Biochemist: What is the target?

Structural biologist: A xylose isomerase-like TIM barrel domain-containing protein from a Verrucomicrobiota bacterium, possibly just one domain of it. The site combines a helical stretch, neighboring loops and a little strand.

Biochemist: The target sequence is: MLDEIAAPHVGYWHDMGHIQIKENLGFLDHAEWLRTIAHRTIGCHMQDVNWPGQDHQPPFLGDMKLEPLTRLLPENCQIVWELSPRLSSEEVIQSRGIWKERFGE

Our starting nanobody, numbered sequentially rather than by an antibody scheme, is: QVQLVESGGGLVQAGGSLRLSCAASGSIGSDYVMGWYRQAPGKQRELVAAISVVDKLKYADSVKGRFTISRDNAKNTVYLQMNSLKPGDTAVYYCNLALVGYGYYPEYWGQGTQVTVSS

The predicted pose of the binder on its target:
């Protein structure tokens, strides 16, 4: 008996900036949304936001409480950074350094 | 284009109150945050209070419990009620409107209104 014919499940890609902007405006709670959708979440477009809506900021260099939100992503969630092309090399290096400190990468 | 007109500043003794107004006109859009920033001489401009299009509030820790932001949607006007004023509240207060769009977030600023709190 074979029960494991799997079709690829179409999953949710979380936009860290878009949802933070919705929270800043007052339309939702970002952490509760992540918990609610976690079972469908397969990827994340990672960014930070300067309040209220300046998105595409390097992670940890904006206004978000990014670490606790990131820890709500499911295990094995694919993370793709979405950075402004206007960022300096220095900003990107600083952001990657903080990321490694917090998440051990 | 958006224009912001502030009013209500002035000189007040410590412990007193002032009410600031900011009227917005022009193409305001549907998703925005309005609020007040202040700048004292030699200091960086800082957020004081803000209110979203759905009345989500944000306050600086230094003004919580003393200042109240509100808006009149029919007049596109926000108000800052400032109570229990302290000399440290002395600054130029600027109205701000930020349109919120993904990848694009124009901001508009008023001319500023002076608030001076004497001891």
């Amino acid at each position: 008996m074979l029960d494991e014919i799997a079709a690829p499940h179409v999953g949710y890609w979380h936009d860290m900036g878009h949802i933070q902007i919705k929270e800043n405006l007052g339309f939702l709670d970002h952490a509760e949304w992540l918990r609610t959708i976690a079972h469908r979440t397969i990827g994340c477009h990672m960014q930070d936001v300067n309040w209220p809506g300046q998105d595409h900021q390097p992670p940890f260099l904006g206004d978000m409480k990014l670490e606790p939100l990131t820890r709500l992503l499911p295990e094995n969630c694919q993370i793709v950074w979405e950075l402004s092309p206007r960022l300096s090399s220095e900003e990107v290096i600083q952001s990657r350094g903080i990321w490694k400190e917090r998440f051990g990468e | 284009q958006v224009q912001l007109v502030e009013s209500g500043g002035g000189l007040v003794q410590a412990g007193g109150s002032l009410r600031l107004s900011c009227a917005a006109s022009g193409s305001i859009g549907s998703d925005y945050v309005m609020g007040w920033y202040r700048q004292a001489p030699g200091k960086q401009r800082e957020l004081v209070a803000a209110i979203s299009v759905v009345d989500k509030l944000k306050y600086a820790d230094s003004v919580k419990g003393r200042f109240t932001i509100s808006r009149d949607n029919a007049k596109n006007t926000v108000y800052l009620q400032m109570n229990s004023l302290k000399p440290g509240d002395t600054a130029v207060y600027y109205c701000n409107l930020a349109l919120v769009g993904y990848g694009y977030y124009p901001e508009y600023w008023g001319q500023g209104t002076q608030v001076t709190v004497s001891s």

How do they meet?

Structural biologist: Every structure and binding outcome here comes from a prediction model, not from measurement. The binder's V33, L47, A50 and K58 gather around target W51, while CDR2 lies against target L25, G26 and F27. CDR3 reaches target H18 and I21 and the loop from G53 to D55. Each round mutates the parent, the best design so far.

Biochemist: What happens with D31→M in CDR1, plus A50→I and V54→Y in CDR2?

Structural biologist: The variant scores far below the parent, with no reliable pose. Originally D31 touches target L25, A50 touches W51, and V54 rests on G26 and F27. All three replacements are larger, so crowding is plausible, but no single one can be blamed.

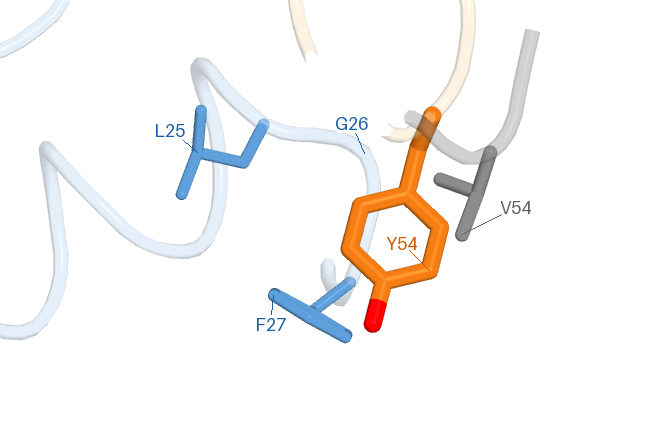
V54→Y near target L25, G26 and F27, with the old side chain gray, the new one orange and target residues blue. In every panel, a dashed line is a polar contact in that particular model; some don't hold up in repeat predictions, and the text doesn't count them.

Biochemist: And V33→Y, A50→M and V54→K?

Structural biologist: They underperform in silico. Y33 keeps valine's contacts with target W51 and P52, reaches L25 and hydrogen-bonds to the N24 backbone. M50 still meets target W51, and K54 still meets G26 and F27. The contacts don't explain the decline, and the starting design stays.

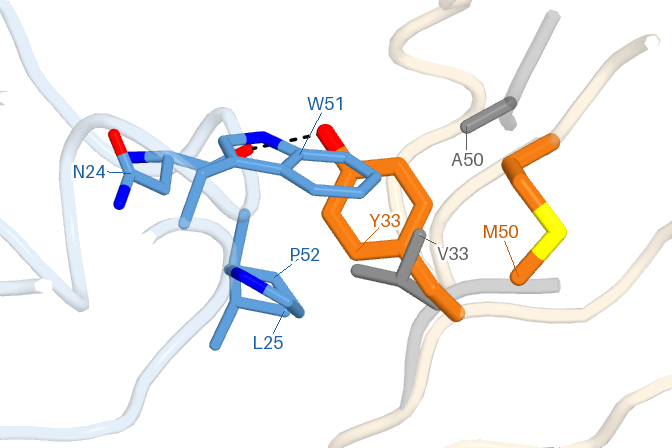
V33→Y and A50→M beside target N24, L25, W51 and P52.

Biochemist: What about the binder's D55→G in CDR2, with V100→A and P106→A in CDR3?

Structural biologist: That combination is expected to enhance affinity and becomes the parent. V100 lay against target I21 and L25, whereas alanine only grazes them, along with P52 and G53. Binder positions 55 and 106 have no stable contact before or after. Added loop freedom might help, though the credit can't be divided.

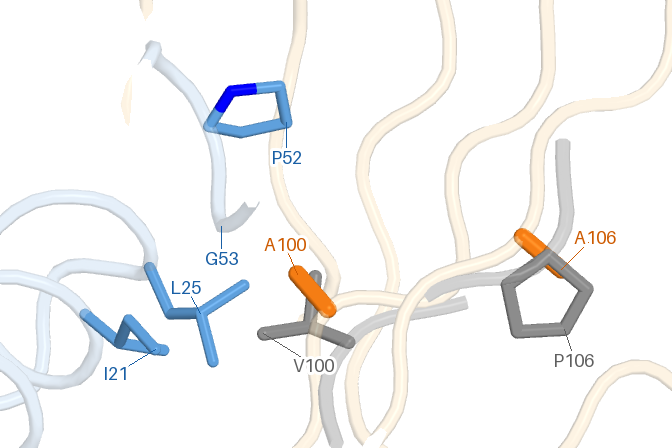
V100→A and P106→A with target I21, L25, P52 and G53.

Biochemist: How do Y32→H, Y102→L and G103→L fare?

Structural biologist: By the model, that variant is much less likely to bind. The parent's Y102 hydrogen-bonds to target D15 and leans on H18. Leucine keeps H18 and adds a backbone hydrogen bond to it, but has no hydroxyl for D15. Binder position 32 still only brushes target L25, position 103 holds no lasting contact either way, and D31 loses L25. Leucine at 103 may also restrict the loop.

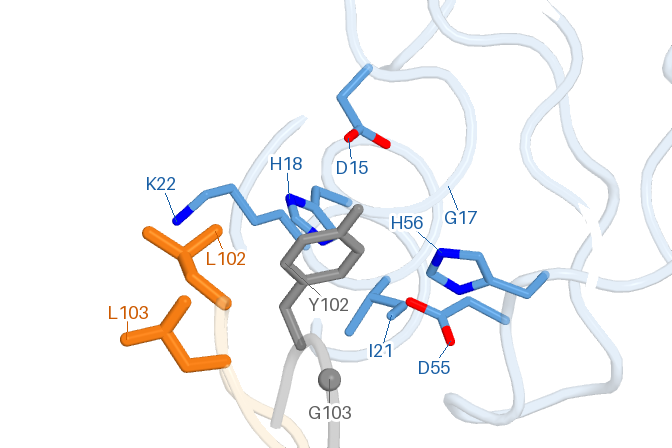
Y102→L and G103→L near target D15, H18, I21 and D55.

Biochemist: Suppose we take D31→V, S52→F and Y105→F.

Structural biologist: The set is computed to be highly unfavorable, and no dependable pose emerges. In the parent, D31 touches target L25, S52 hydrogen-bonds to the L25 backbone, and Y105 covers P52, G53 and Q54. Phenylalanine preserves the ring at 105 but cannot supply serine's hydrogen bond at 52, making that my main suspect.

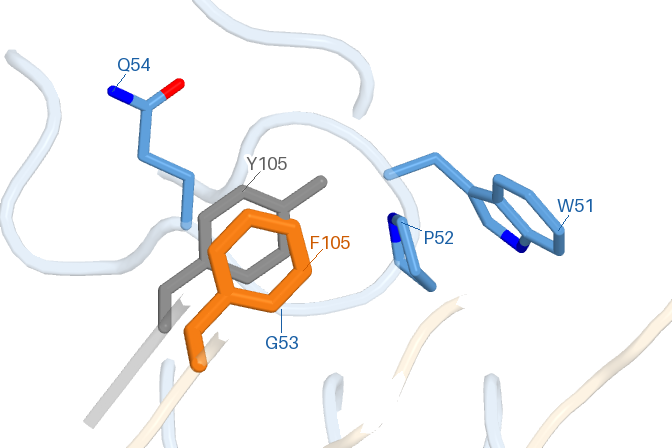
Y105→F beside target W51, P52, G53 and Q54.

Biochemist: What comes of V54→F, Y102→S and Y105→Q?

Structural biologist: A large drop in predicted affinity. F54 keeps target F27 but loses G26. S102 gives up target D15 and H18 and merely skims D55, probably because serine lacks the reach. Q105 stays on target P52 and Q54 and hydrogen-bonds to the G53 backbone, while the binder's framework residue L47 loses W51.

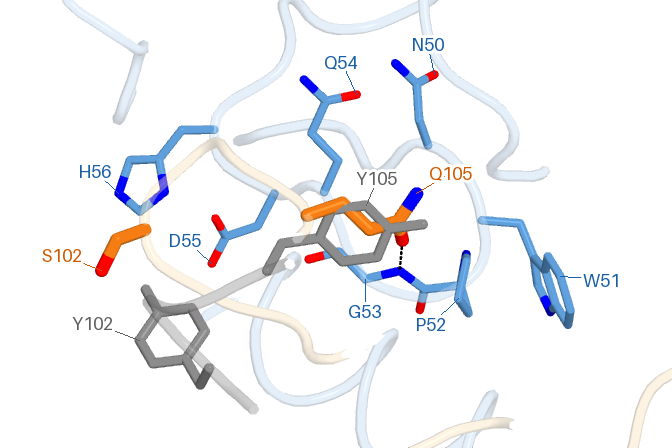
Y105→Q and Y102→S with target W51 through H56.

Biochemist: And Y102→R alone?

Structural biologist: It scores about level with the parent, which is retained. Arginine still lies against target H18 but lacks the hydrogen bond to D15. Its long chain and flat, charged tip may partly substitute for the ring, so tyrosine isn't indispensable in this parent.

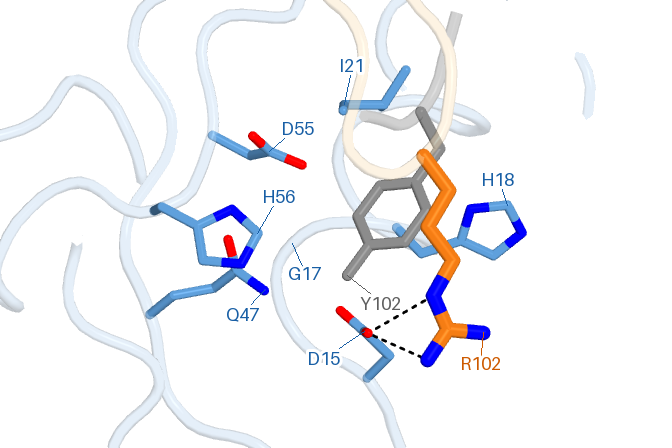
Y102→R among target D15, H18, I21, Q47 and D55.

Biochemist: What does G101→T do in CDR3?

Structural biologist: It outperforms the parent in silico and is carried forward. Neither glycine nor threonine holds a steady contact here, but the neighboring Y102 gains packing on target I21 and a hydrogen bond to Q47. Threonine permits fewer backbone shapes than glycine, so I infer that it helps position the tyrosine.

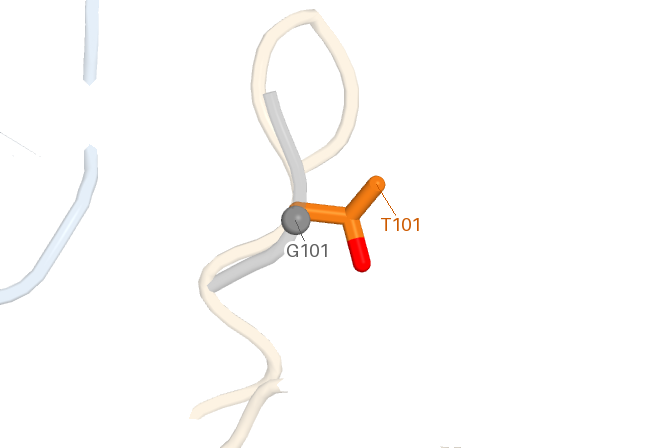
G101→T, with no target residue close enough to be drawn.

Biochemist: How about K56→H, Y102→H and Y105→H?

Structural biologist: They are expected to reduce affinity sharply. The binder's H56 keeps target L25 and G26 but loses lysine's hydrogen bond to the E23 backbone. Y102 was bonded to target D15 and Q47 and nestled among G17, H18, I21, D55 and H56; histidine only grazes D55. H105 leaves the target's P52 to Q54 stretch. Binder A100 picks up L25, apparently little compensation.

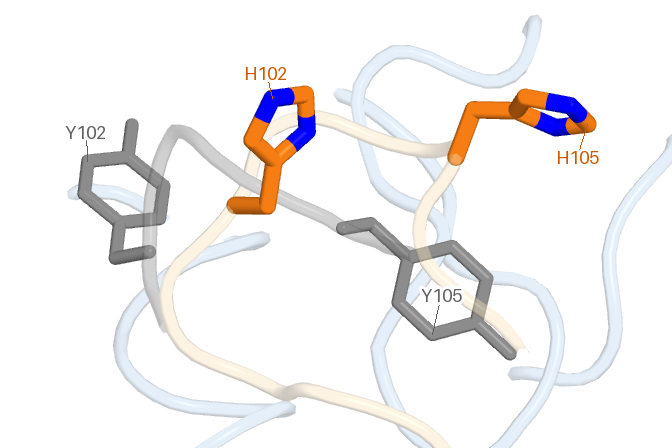
Y102→H and Y105→H, with the old binder laid onto the new pose and no target residue close enough to be drawn.

Biochemist: What about S52→D by itself in CDR2?

Structural biologist: It scores far below the parent, and the model can't place the binder with confidence. Serine sits against target L25 and hydrogen-bonds to its backbone. Aspartate is larger, normally cannot donate a hydrogen bond, and would put a charge beside a nonpolar side chain. Any of those could explain it.

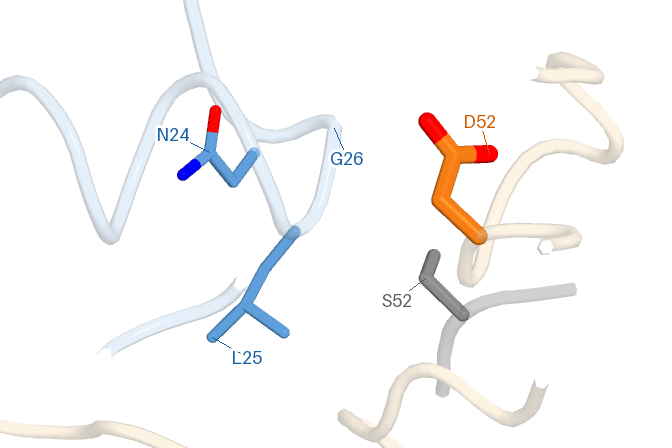
S52→D beside target N24, L25 and G26.

Biochemist: And Y32→L, S52→R and Y105→H together?

Structural biologist: Binding is far less likely, by the model, which again finds no trustworthy pose. Y32 only brushed target L25, but S52 bonded to its backbone and Y105 covered P52 through Q54. Arginine may be too long for serine's place, though its effect isn't isolated.

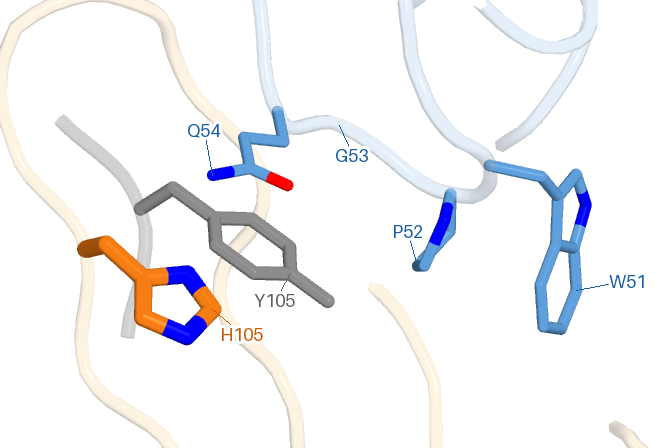
Y105→H near target W51, P52, G53 and Q54, with the variant laid onto the earlier design's pose.

Biochemist: What is the result of G103→P in CDR3?

Structural biologist: It is computed to be strongly unfavorable. In this parent, the G103 backbone hydrogen-bonds to target D55, and proline loses that bond. Y102 also loses its packing on target D15 and G17 and its bond to Q47, although binder V53 gains F27. Proline has no amide hydrogen and constrains the backbone, so it probably disturbs both the bond and the neighboring tyrosine.

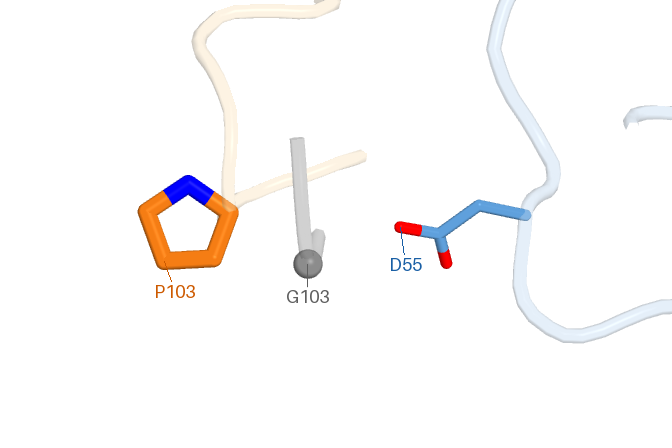
G103→P beside target D55.

Biochemist: Where do Y32→T, L99→N and A100→T leave us?

Structural biologist: With a variant that scores above the parent and replaces it. Alanine at 100 touched target P52, and threonine extends that to G53. Binder position 32 still just skims target L25, and 99 has no stable contact either way. A small polar side chain may suit the target's loop, but the other mutations could contribute through the binder's own conformation.

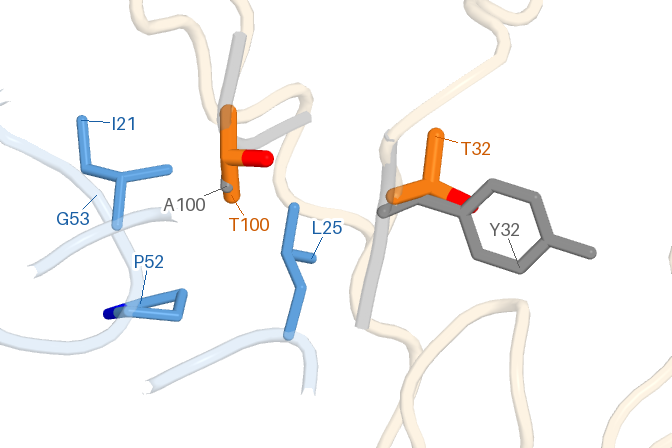
A100→T and Y32→T with target I21, L25, P52 and G53.

Biochemist: What do D31→Y, T32→N and T100→V give?

Structural biologist: A design that underperforms in silico. Binder position 31 trades target L25 for F27, and N32 remains at the fringe of L25. V100 keeps target P52 but exchanges G53 for I21 and L25. Valine resembles threonine with a methyl replacing the hydroxyl, and its extra hydrophobic contact brings no net benefit in this combination.

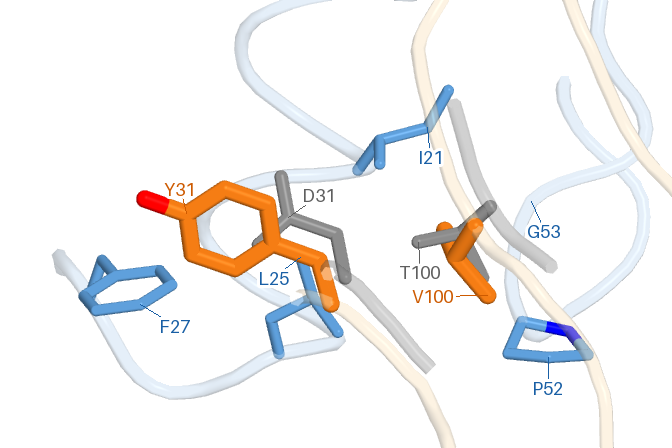
T100→V and D31→Y near target I21, L25, F27, P52 and G53.

Biochemist: And D31→V, S52→G and T100→Y?

Structural biologist: Predicted affinity falls steeply, with no credible pose to inspect. D31 and S52 both met target L25, and T100 met P52 and G53. Glycine removes serine's hydroxyl, while tyrosine adds considerable bulk at 100. Either could be responsible, as could the valine.

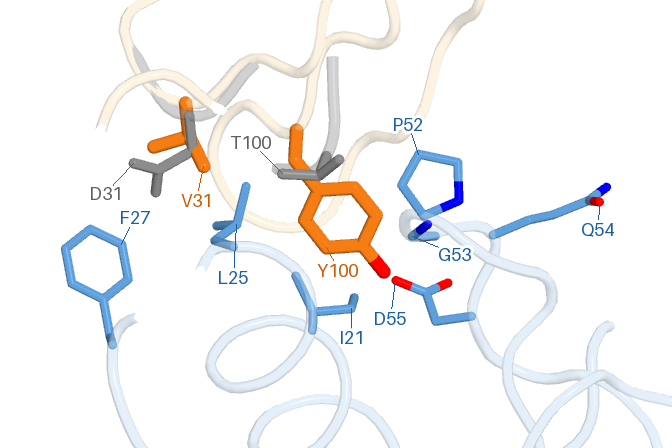
T100→Y and D31→V near target I21, L25, F27 and P52, with the variant laid onto the earlier design's pose.

Biochemist: What if T100→V, T101→G and A106→P restore those starting residues?

Structural biologist: The result scores well below the parent, by a wide margin. V100 keeps target G53 but swaps P52 for I21 and L25. G101 loses threonine's faint touch on target D55, and position 106 stays out of contact. Binder A98 loses target P52, and Y102 loses G17 and its bond to Q47. That bond appeared with G101→T, supporting the idea that threonine positions the loop.

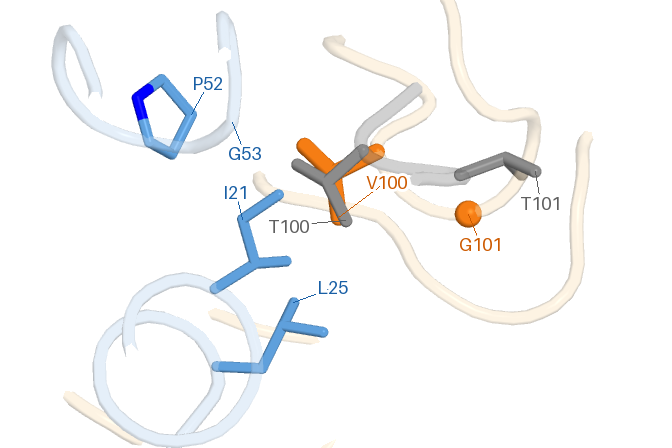
T100→V and T101→G with target I21, L25, P52 and G53.

Biochemist: How do S52→I, V54→L and Y104→L compare?

Structural biologist: They are computed to be very unfavorable, and the pose is unresolved. The parent's S52 bonds to the target L25 backbone, V54 rests on G26 and F27, and Y104 only grazes D55. Isoleucine is bulkier than serine and lacks its hydroxyl, which fits the earlier pattern without proving the cause.

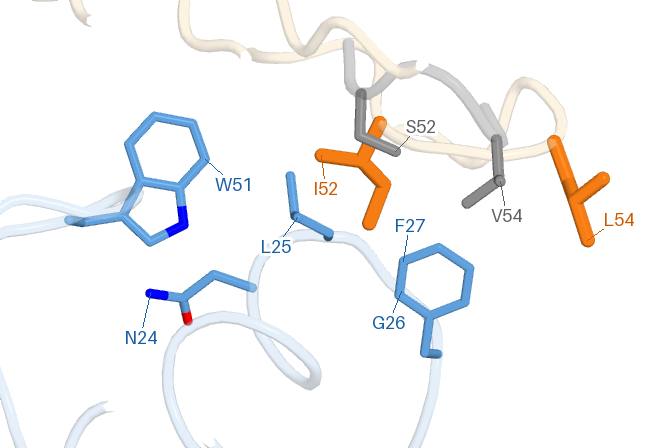
S52→I and V54→L beside target N24, L25, G26, F27 and W51.

Biochemist: And S52→T, N99→L and T100→V?

Structural biologist: That set greatly underperforms in silico. T52 preserves both the packing and the backbone hydrogen bond with target L25, consistent with the hydroxyl mattering. Binder position 99 still makes no steady contact, and V100 trades target G53 for I21 and L25. Binder K56 loses L25, and A98 loses P52. Threonine's extra methyl might shift CDR2, but the CDR3 mutations may equally be responsible.

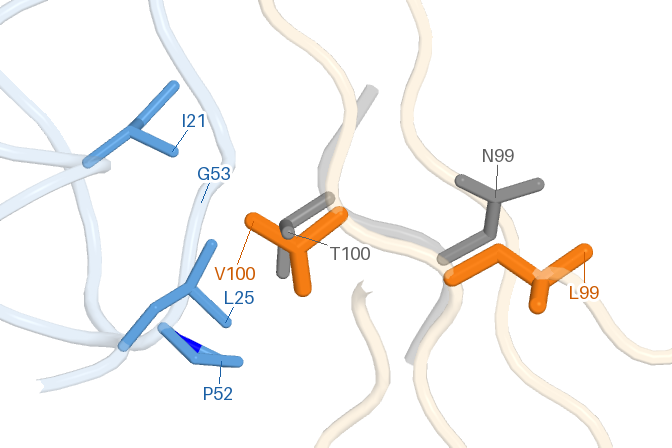
T100→V and N99→L near target I21, L25, P52 and G53.

Biochemist: What about V33→I, Y102→T and Y104→H?

Structural biologist: The variant is less likely to bind, by the model. I33 adds target N24 and L25 to W51 and P52. However, T102 loses tyrosine's bonds to target D15 and Q47 and only brushes H18 and D55, while H104 loses the slight touch on D55. Binder T100 also lets go of G53, and G103 loses its bond to D55. The weakened CDR3 contacts probably outweigh the gain in CDR1.

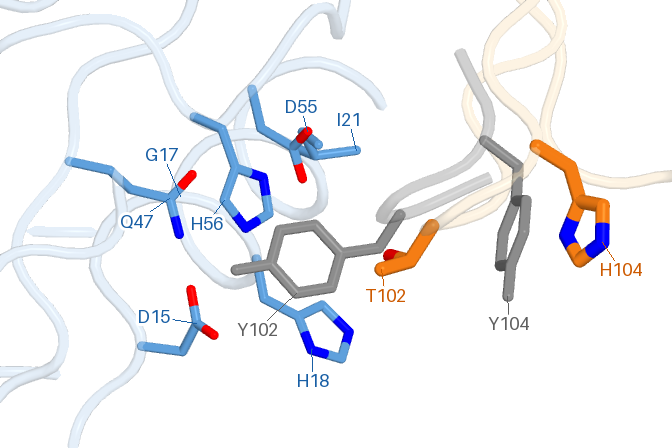
Y102→T and Y104→H among target D15, H18, I21, Q47 and D55.

Biochemist: Which design comes out best overall?

Structural biologist: The parent established by Y32→T, L99→N and A100→T. Relative to the start, it carries Y32→T, D55→G, L99→N, V100→T, G101→T and P106→A. It scores far above the starting design, and its predicted interface is confident.

Its sequence is: QVQLVESGGGLVQAGGSLRLSCAASGSIGSDTVMGWYRQAPGKQRELVAAISVVGKLKYADSVKGRFTISRDNAKNTVYLQMNSLKPGDTAVYYCNLANTTYGYYAEYWGQGTQVTVSS

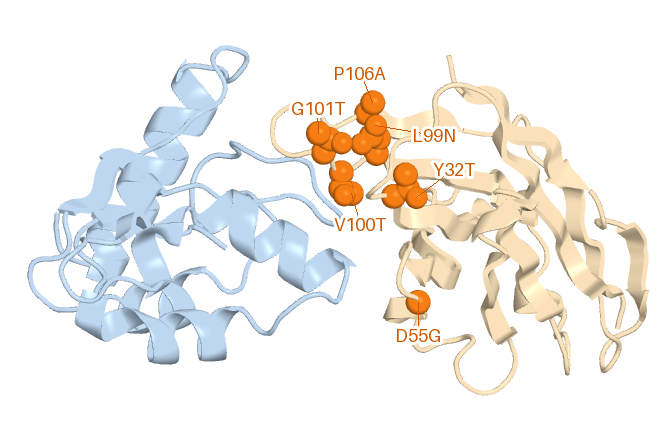
The whole final complex, with the target pale blue, the binder pale orange and side chains that differ from the start as orange spheres.

Biochemist: So what does this target want from a binder?

Structural biologist: The predictions favor a small hydroxyl side chain, serine, at binder position 52 for the target's L25 backbone. Around it, K56 bonds to the E23 backbone, V54 covers G26 and F27, and D31 touches L25. Target W51 is met by the binder's V33, L47, A50 and K58. Enlarging 33, 50 or 54 never helped, though each was tried only in combination.

In CDR3, they favor tyrosine at 102, reaching target D15 and Q47 and packing around H18. Arginine matched it in an earlier parent, whereas shorter replacements appeared only in poorer designs. T101 seems to position that tyrosine, and G103 offers its backbone to target D55. A98, T100 and Y105 line the target's P52 to Q54 stretch.

The clearest things to avoid are aspartate at 52 and proline at 103, each strongly unfavorable alone in the model. Combinations that change S52, return valine to 100 or replace Y105 also score poorly. The predicted gains come from keeping the contacting framework and CDR2 residues while adjusting mainly CDR3, including positions that scarcely touch the target.